Scientist: How does an antibody grip helices where acidic and basic side chains crowd around a few hydrophobic ones? That is the problem on human cytochrome c oxidase assembly factor 8 (COA8).

The target: APERGAERRDTAPSGVSRFCPPRKSCHDWIGPPDKYSNLRPVHFYIPENESPLEQKLRKLRQETQEWNQQFWANQNLTFSKEKEEFIHSRLKTKGLGLRTESGQKATLNAEEMADFYKEFLSKNFQKHMYYNRDWYKRNFAITFFMGKVALERIWNKLKQKQKKRSN

The starting Fv: VH: EVQLVESGGGLVQPGRSLRLSCAASGFTFSSYGMNWVRQAPGKGLEWVSYISSSGGSTSYADSVQGRFTISRDNGKNSLYLQMNSLRAEDTALYFCAKDTEYGSWYFDYWGQGTMVTVSS VL: QSELTQPRSVSGSPGQSVTISCTGTSSNIGAGYDVHWYQQHPGKAPKLLISDNSNRPSGVPDRFSGSKSGNTASLTISGLQAEDEADYYCQSYDSSLDAYVFGTGTDVTVL

This is the structural model for those sequences.
Amino acid sequence: APERGAERRDTAPSGVSRFCPPRKSCHDWIGPPDKYSNLRPVHFYIPENESPLEQKLRKLRQETQEWNQQFWANQNLTFSKEKEEFIHSRLKTKGLGLRTESGQKATLNAEEMADFYKEFLSKNFQKHMYYNRDWYKRNFAITFFMGKVALERIWNKLKQKQKKRSN
Amino acid sequence: EVQLVESGGGLVQPGRSLRLSCAASGFTFSSYGMNWVRQAPGKGLEWVSYISSSGGSTSYADSVQGRFTISRDNGKNSLYLQMNSLRAEDTALYFCAKDTEYGSWYFDYWGQGTMVTVSS
Amino acid sequence: QSELTQPRSVSGSPGQSVTISCTGTSSNIGAGYDVHWYQQHPGKAPKLLISDNSNRPSGVPDRFSGSKSGNTASLTISGLQAEDEADYYCQSYDSSLDAYVFGTGTDVTVL
Repeated sequence: APERGAERRDTAPSGVSRFCPPRKSCHDWIGPPDKYSNLRPVHFYIPENESPLEQKLRKLRQETQEWNQQFWANQNLTFSKEKEEFIHSRLKTKGLGLRTESGQKATLNAEEMADFYKEFLSKNFQKHMYYNRDWYKRNFAITFFMGKVALERIWNKLKQKQKKRSN
Repeated sequence: EVQLVESGGGLVQPGRSLRLSCAASGFTFSSYGMNWVRQAPGKGLEWVSYISSSGGSTSYADSVQGRFTISRDNGKNSLYLQMNSLRAEDTALYFCAKDTEYGSWYFDYWGQGTMVTVSS
Repeated sequence: QSELTQPRSVSGSPGQSVTISCTGTSSNIGAGYDVHWYQQHPGKAPKLLISDNSNRPSGVPDRFSGSKSGNTASLTISGLQAEDEADYYCQSYDSSLDAYVFGTGTDVTVL
């Protein structure tokens, strides 16, 4: 059975503007958590002398970040929406209102909520399997290109040394 | 078998709008970036627009920037091109083209194209 | 729009070799961006022929080969056959335009 009590907040803190790094930064930047995915975006530095291979790596990292943020934003919204729909449906079946006398949102007990968590996990199992496969493929590709960039930099350094010695 | 089928082309007047669609099958659509490439009658190939696998990044040729919008629906395996403020020079056969595996910038599969004619 | 320069046409007899050049600038091929080649028969969509300068995708005959040096890429068709009669386009990326760029296209005629 799924573990009880793992209630997820479905809203990120409101009012946070998109982070905008300094125009001439020489480093990658990590921004504030995205409102919907709750992941921190990386804002990638673009050097003036970026090689085509370095550009491929940077774009691959950027697109992987977008893909990951999109997946978790969608999952968080789906979880929140289906949770509320489940609660509203069960409250309606019991003949109860959506709010208590104190004005707080009516809830279901842990046993009742366990049915939702079990159903949600079951419905999304295959989607998460495909996500994991794609995640590993993307990270393997990134690692591969990081290795190629490292080799390119070593070769450029050796060419500089060889040029100096032949001078 | 990878298939890309474009639709939505036709004859339109200058200044009007048209929306192209591309239905994809035979591959995991959400894993790949997608492109539109056009070819004016009797002319060469011209890249038009790109969209990343998630839809989070887009780019456009200068000739269409601000007038065309690329989008995708990964749930429907579909790519779209909204073409606004159409001009005679937009007359072309429009191809949907699949980007390749991660880290590559070429088009491994193409659709047959849909014809857009902009004429008064 | 920026274009990579290709000869307008080349021709050869069956069995001969032909070479198509693709010349770029310091913002595309000269900057080190890879070159890719497409074949387009009349009335058909383009088909990928060569990727990453010299890589031949599965199903492409080994008579097609590619290379790149400096600002210029080359596609060579050795042992020219009738079905090779088509338009050929090179393609690369241009950093100054932040855009994919195609060559002007080459019409290959088999005599």

Colleague: Every structure and binding effect here is computed; none of these binders has been made or tested. H: and L: mark the antibody's heavy and light chains, and unprefixed residues are the target's. Numbering is sequential along each chain. The parent sequence is the best design so far.

Scientist: Is binding up, down or flat after H:S57R with H:W105Y?

Colleague: Far down, in the prediction. H:Ser57 hydrogen-bonds to Glu66 and H:Trp105 lies against Gln55, Lys56 and Lys59. The mutant cannot be placed reliably, so its contacts are unknown and neither mutation takes sole blame.

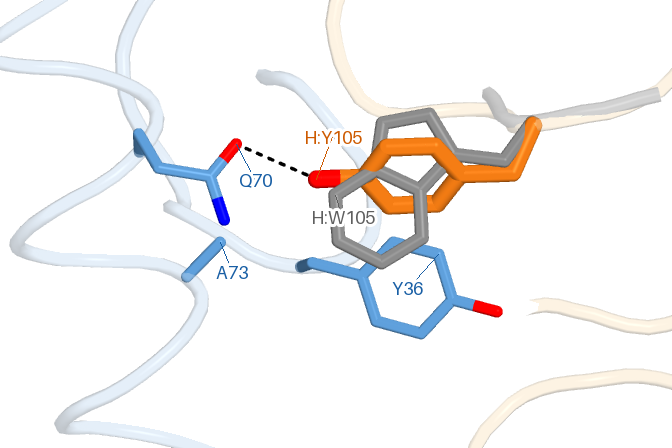
H:W105Y with the old binder overlaid on the new pose, the old side chain gray, the new orange, and target residues Tyr36, Gln70 and Ala73 blue. Here and below, any dashes link polar atoms that lie close in one sampled model; the text follows the consensus of the predictions, so the two can differ.

Scientist: Would L:G32V with L:Y33L bind better or worse than the parent sequence?

Colleague: Probably worse, as modelled. L:Leu33 keeps the tyrosine's contact with Pro52 but loses its packing and hydrogen bond with Gln55. L:Val32 grazes Lys148 instead of Pro52. A salt bridge forms between H:Glu101 and Arg138, but the one between L:Asp34 and Lys56 disappears.

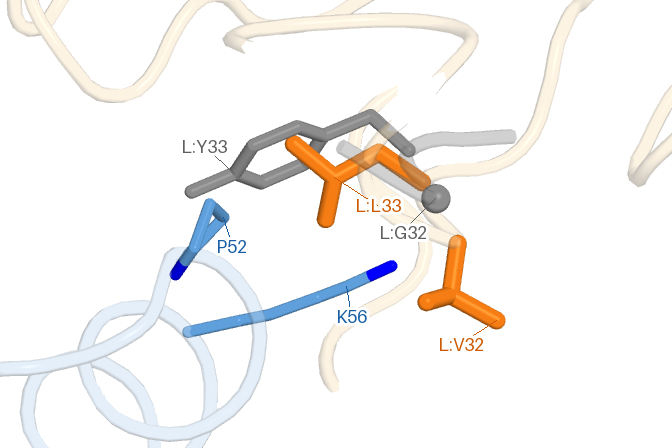
L:Y33L and L:G32V with Pro52 and Lys56, the old binder overlaid on the new pose.

Scientist: Any binding penalty from H:Y102W with H:Y106S?

Colleague: None; it's a predicted bonus, and both carry forward. H:Tyr102 rests against Leu60, Lys137 and Arg138, whereas H:Trp102 only brushes Ala141 and Phe145. Neither H:Tyr106 nor H:Ser106 makes lasting contact. New hydrogen bonds, from the H:Ser31 backbone to Arg138 and from H:Asn74 to Gln70, may contribute.

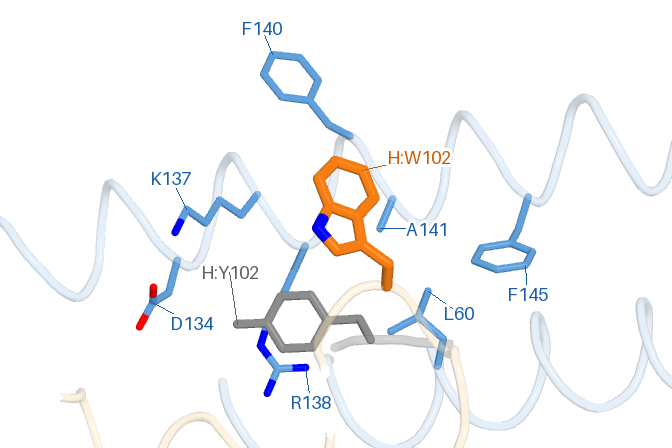
H:Y102W with Leu60, Lys137, Arg138, Ala141 and Phe145.

Scientist: Are H:T100S, H:W102Y and H:S104D tolerated without loss of affinity?

Colleague: Yes, with computed affinity about unchanged, so the parent sequence stays. H:Tyr102 regains its earlier packing and hydrogen-bonds to Arg138, perhaps offsetting the loss of H:Asn74's bond to Gln70. H:Asp104 gives up serine's faint touch on Lys56, and H:Ser100, like the threonine, makes no steady contact.

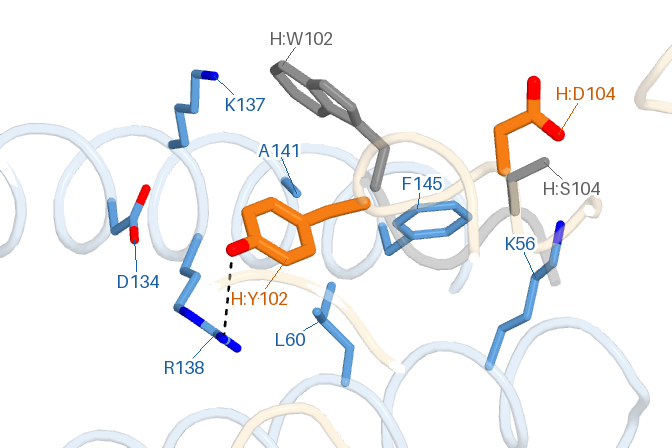
H:W102Y and H:S104D with Lys56, Leu60, Lys137 and Arg138.

Scientist: Up, down or flat after H:S53W with H:W102Y?

Colleague: Predicted binding is far down. H:Ser53 sits close to Glu63, Trp67, Gln70 and Arg138, and tryptophan may not fit there. With no trustworthy pose for this double mutant, that remains an inference.

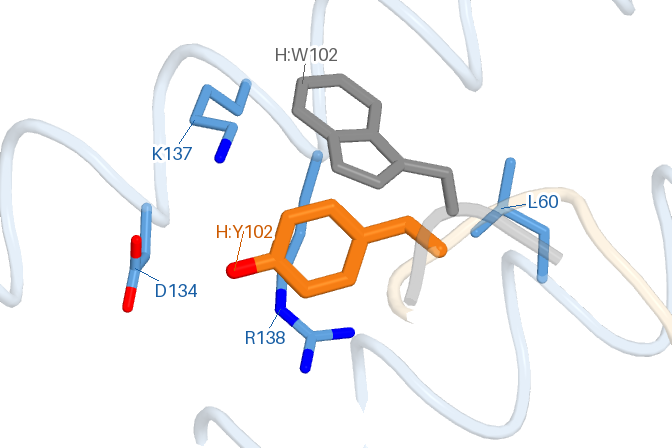
H:W102Y with Leu60, Asp134, Lys137 and Arg138, the old binder overlaid on the new pose.

Scientist: Better or worse with H:S53H and H:W102Y?

Colleague: Far worse, by prediction. H:His53 presses against Glu63 and Trp67, and H:Tyr102 packs as before. However, H:Ser52 loses its packing on Glu63, and both H:Ser54 and H:Asn74 lose hydrogen bonds to Gln70. The histidine ring may displace its neighbours.

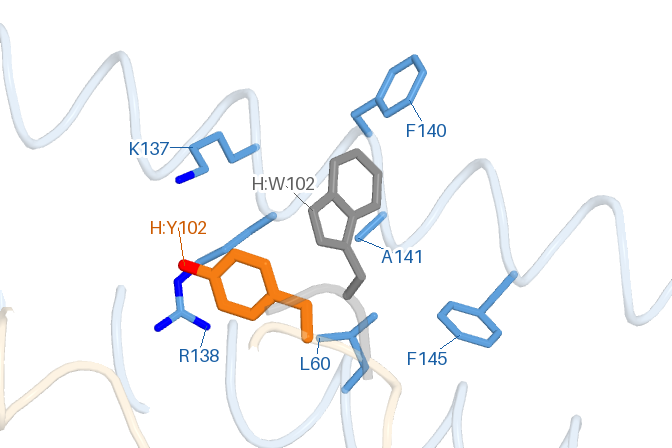
H:W102Y with Leu60, Lys137, Arg138 and Phe140.

Scientist: Any penalty from H:S53T with H:W102Y?

Colleague: Yes, a predicted penalty, though milder than with the rings. H:Thr53 keeps serine's light contacts, but the H:Ser54 backbone lets go of Gln70, and H:Tyr102 reaches Lys137 and Arg138 without Leu60. Even one extra methyl may crowd this spot.

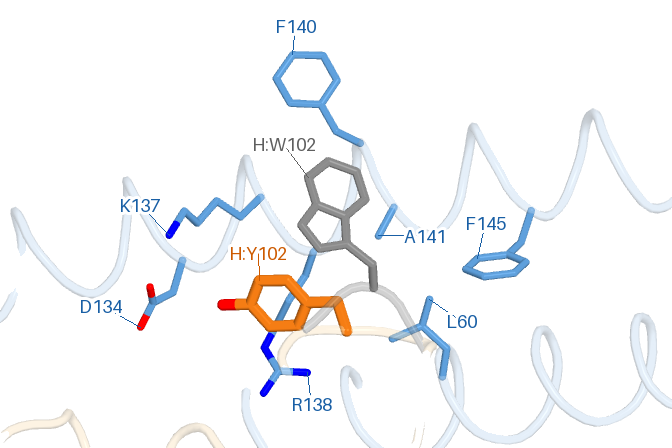
H:W102Y with Leu60, Asp134, Lys137 and Arg138.

Scientist: Does affinity survive H:S59E with L:Y100H?

Colleague: Yes, and it is expected to improve, making this the parent sequence. Unlike the serine, H:Glu59 just reaches the target's Lys59, suggesting a favorable charge attraction. L:Tyr33 also regains packing on Gln55. Neither L:Tyr100 nor L:His100 holds the target, but an indirect contribution is possible.

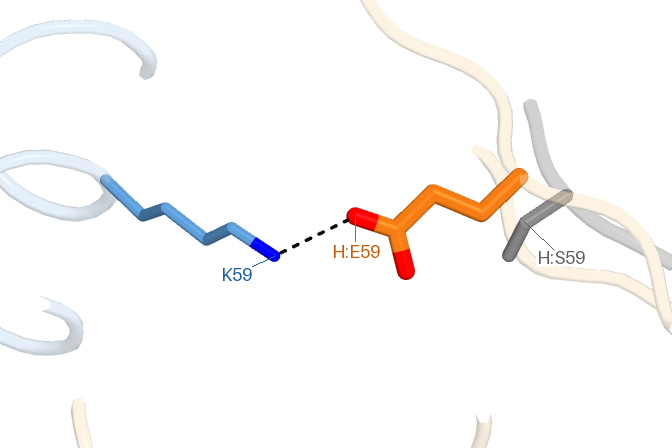
H:S59E with the target's Lys59.

Scientist: Which way does binding go after H:S54N, H:S104Y and H:W105E?

Colleague: Far down, as computed. H:Glu105 merely grazes Lys56, where tryptophan spans Gln55, Lys56 and Lys59, so complementary charge seems a poor substitute for a broad ring. H:Asn54 still packs but loses the backbone bond to Gln70. H:Tyr104 trades a backbone bond to Lys56 for packing against Lys59, Leu60 and Glu63. Any of the three could contribute.

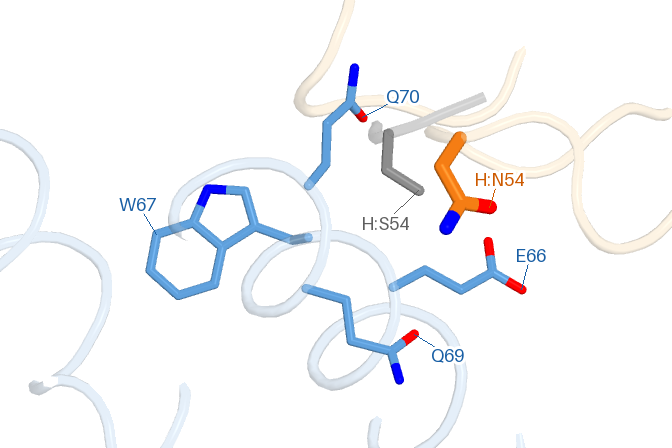
H:S54N with Glu66, Trp67, Gln69 and Gln70.

Scientist: Would a mutant with H:S52N, H:S53G, H:S57K and L:G32L bind better or worse?

Colleague: The prediction is far worse. H:Lys57 loses serine's hydrogen bond to Glu66 and forms no salt bridge in return. H:Gly53 exchanges a bond to Arg138 for a backbone bond to Glu63. H:Asn52 still bonds to Glu66, and L:Leu32 only skims Pro52, as glycine does. Bonds to Arg133 and Asp134 vanish too, suggesting a wider disturbance.

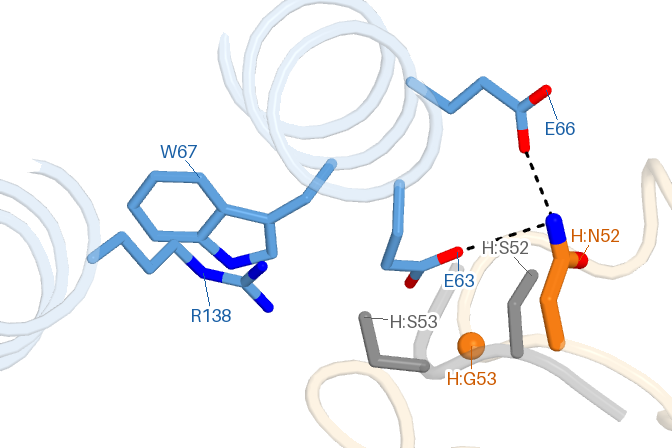
H:S52N and H:S53G with Glu63, Glu66, Trp67 and Arg138.

Scientist: Any cost to H:T100F, H:W102Y, L:D98E and L:H100Y together?

Colleague: None; modelled binding improves, and this becomes the parent sequence. Going in, H:Trp102 lies against Leu60, Asp134, Lys137 and Arg138; tyrosine keeps all but Asp134. The other three positions make no stable contact before or after. H:Ser31 gains a hydrogen bond to Arg133, but the contacts leave the improvement largely unexplained.

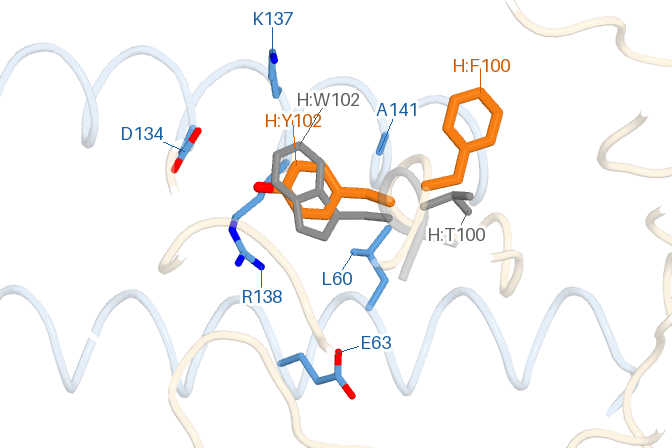
H:W102Y and H:T100F with Leu60, Asp134, Lys137 and Arg138.

Scientist: Are H:S52H, L:Y33F and L:E98L tolerated?

Colleague: No, predicted affinity falls sharply, and no reliable pose emerges. H:Ser52 nestles against Glu63 and bonds to Glu66, where histidine may be too large. Phenylalanine lacks the hydroxyl that L:Tyr33 presumably offers Gln55. L:Glu98 has no steady contact to lose.

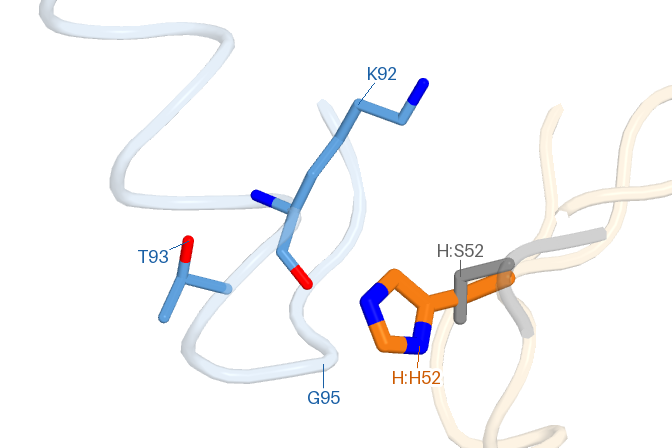
H:S52H with Lys92, Thr93 and Gly95, the old binder overlaid on the new pose.

Scientist: Up, down or flat after L:E98D with L:A99G?

Colleague: About flat in the prediction, so the parent sequence stays. Neither position engages the target before or after. Hydrogen bonds elsewhere are gained with Arg138 and Gln70 and lost with Arg133 and Glu66, perhaps cancelling out.

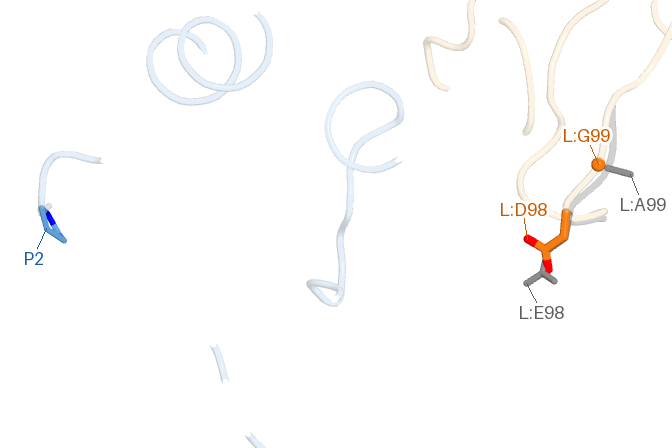
L:E98D and L:A99G with Pro2.

Scientist: Better or worse with H:S104Y alone?

Colleague: Slightly worse, as modelled. Serine brushes Lys56, while tyrosine brushes Phe144 and Phe145. Despite new bonds elsewhere, H:Gly103 and H:Ser54 lose their backbone bonds to Lys56 and Gln70, and H:Tyr102 leaves Leu60. The ring may unsettle the loop for little return.

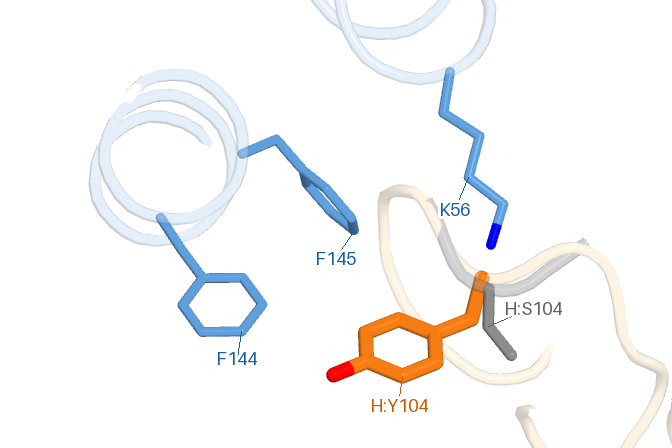
H:S104Y with Lys56, Phe144 and Phe145.

Scientist: Which design comes out best?

Colleague: The one carrying H:S59E, H:T100F, H:Y106S and L:D98E. It is predicted to bind far better than the start, with moderate confidence in its interface.

Its sequence: VH: EVQLVESGGGLVQPGRSLRLSCAASGFTFSSYGMNWVRQAPGKGLEWVSYISSSGGSTEYADSVQGRFTISRDNGKNSLYLQMNSLRAEDTALYFCAKDFEYGSWSFDYWGQGTMVTVSS VL: QSELTQPRSVSGSPGQSVTISCTGTSSNIGAGYDVHWYQQHPGKAPKLLISDNSNRPSGVPDRFSGSKSGNTASLTISGLQAEDEADYYCQSYDSSLEAYVFGTGTDVTVL

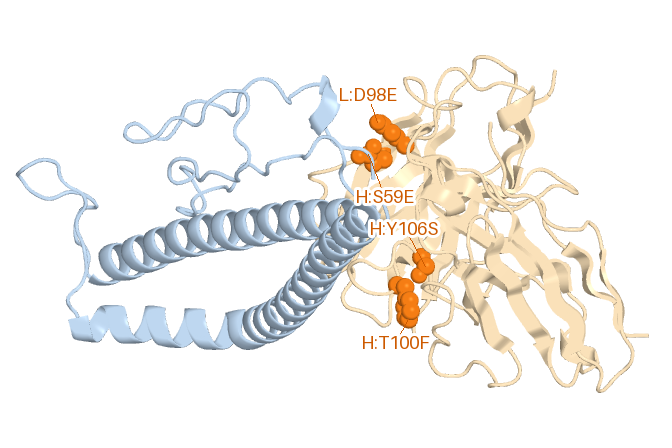
The final complex, target pale blue and binder pale orange, with side chains that differ from the start as orange spheres.

Scientist: So what does this target want from a binder?

Colleague: The predictions favor small hydroxyl side chains in CDR-H2: H:Ser52, H:Ser54 and H:Ser57 bond to Glu66, and H:Ser53 to Arg138. Likewise, H:Thr28 and H:Ser31 serve the Arg133 and Asp134 patch, while H:Tyr50 bonds to Glu63.

They also favor aromatics against the long polar side chains: H:Trp105 across Gln55, Lys56 and Lys59, H:Tyr102 or tryptophan by Leu60, Lys137 and Arg138, and L:Tyr33 at Pro52 and Gln55. L:Asp34 and the H:Gly103 backbone hold Lys56.

They argue against enlarging the CDR-H2 serines or H:Ser104, and against replacing H:Trp105 or, less certainly, L:Tyr33, though most of that evidence comes from combined mutations. The mutations that persist make little or no direct contact, so the predictions favor preserving this core and varying its surroundings.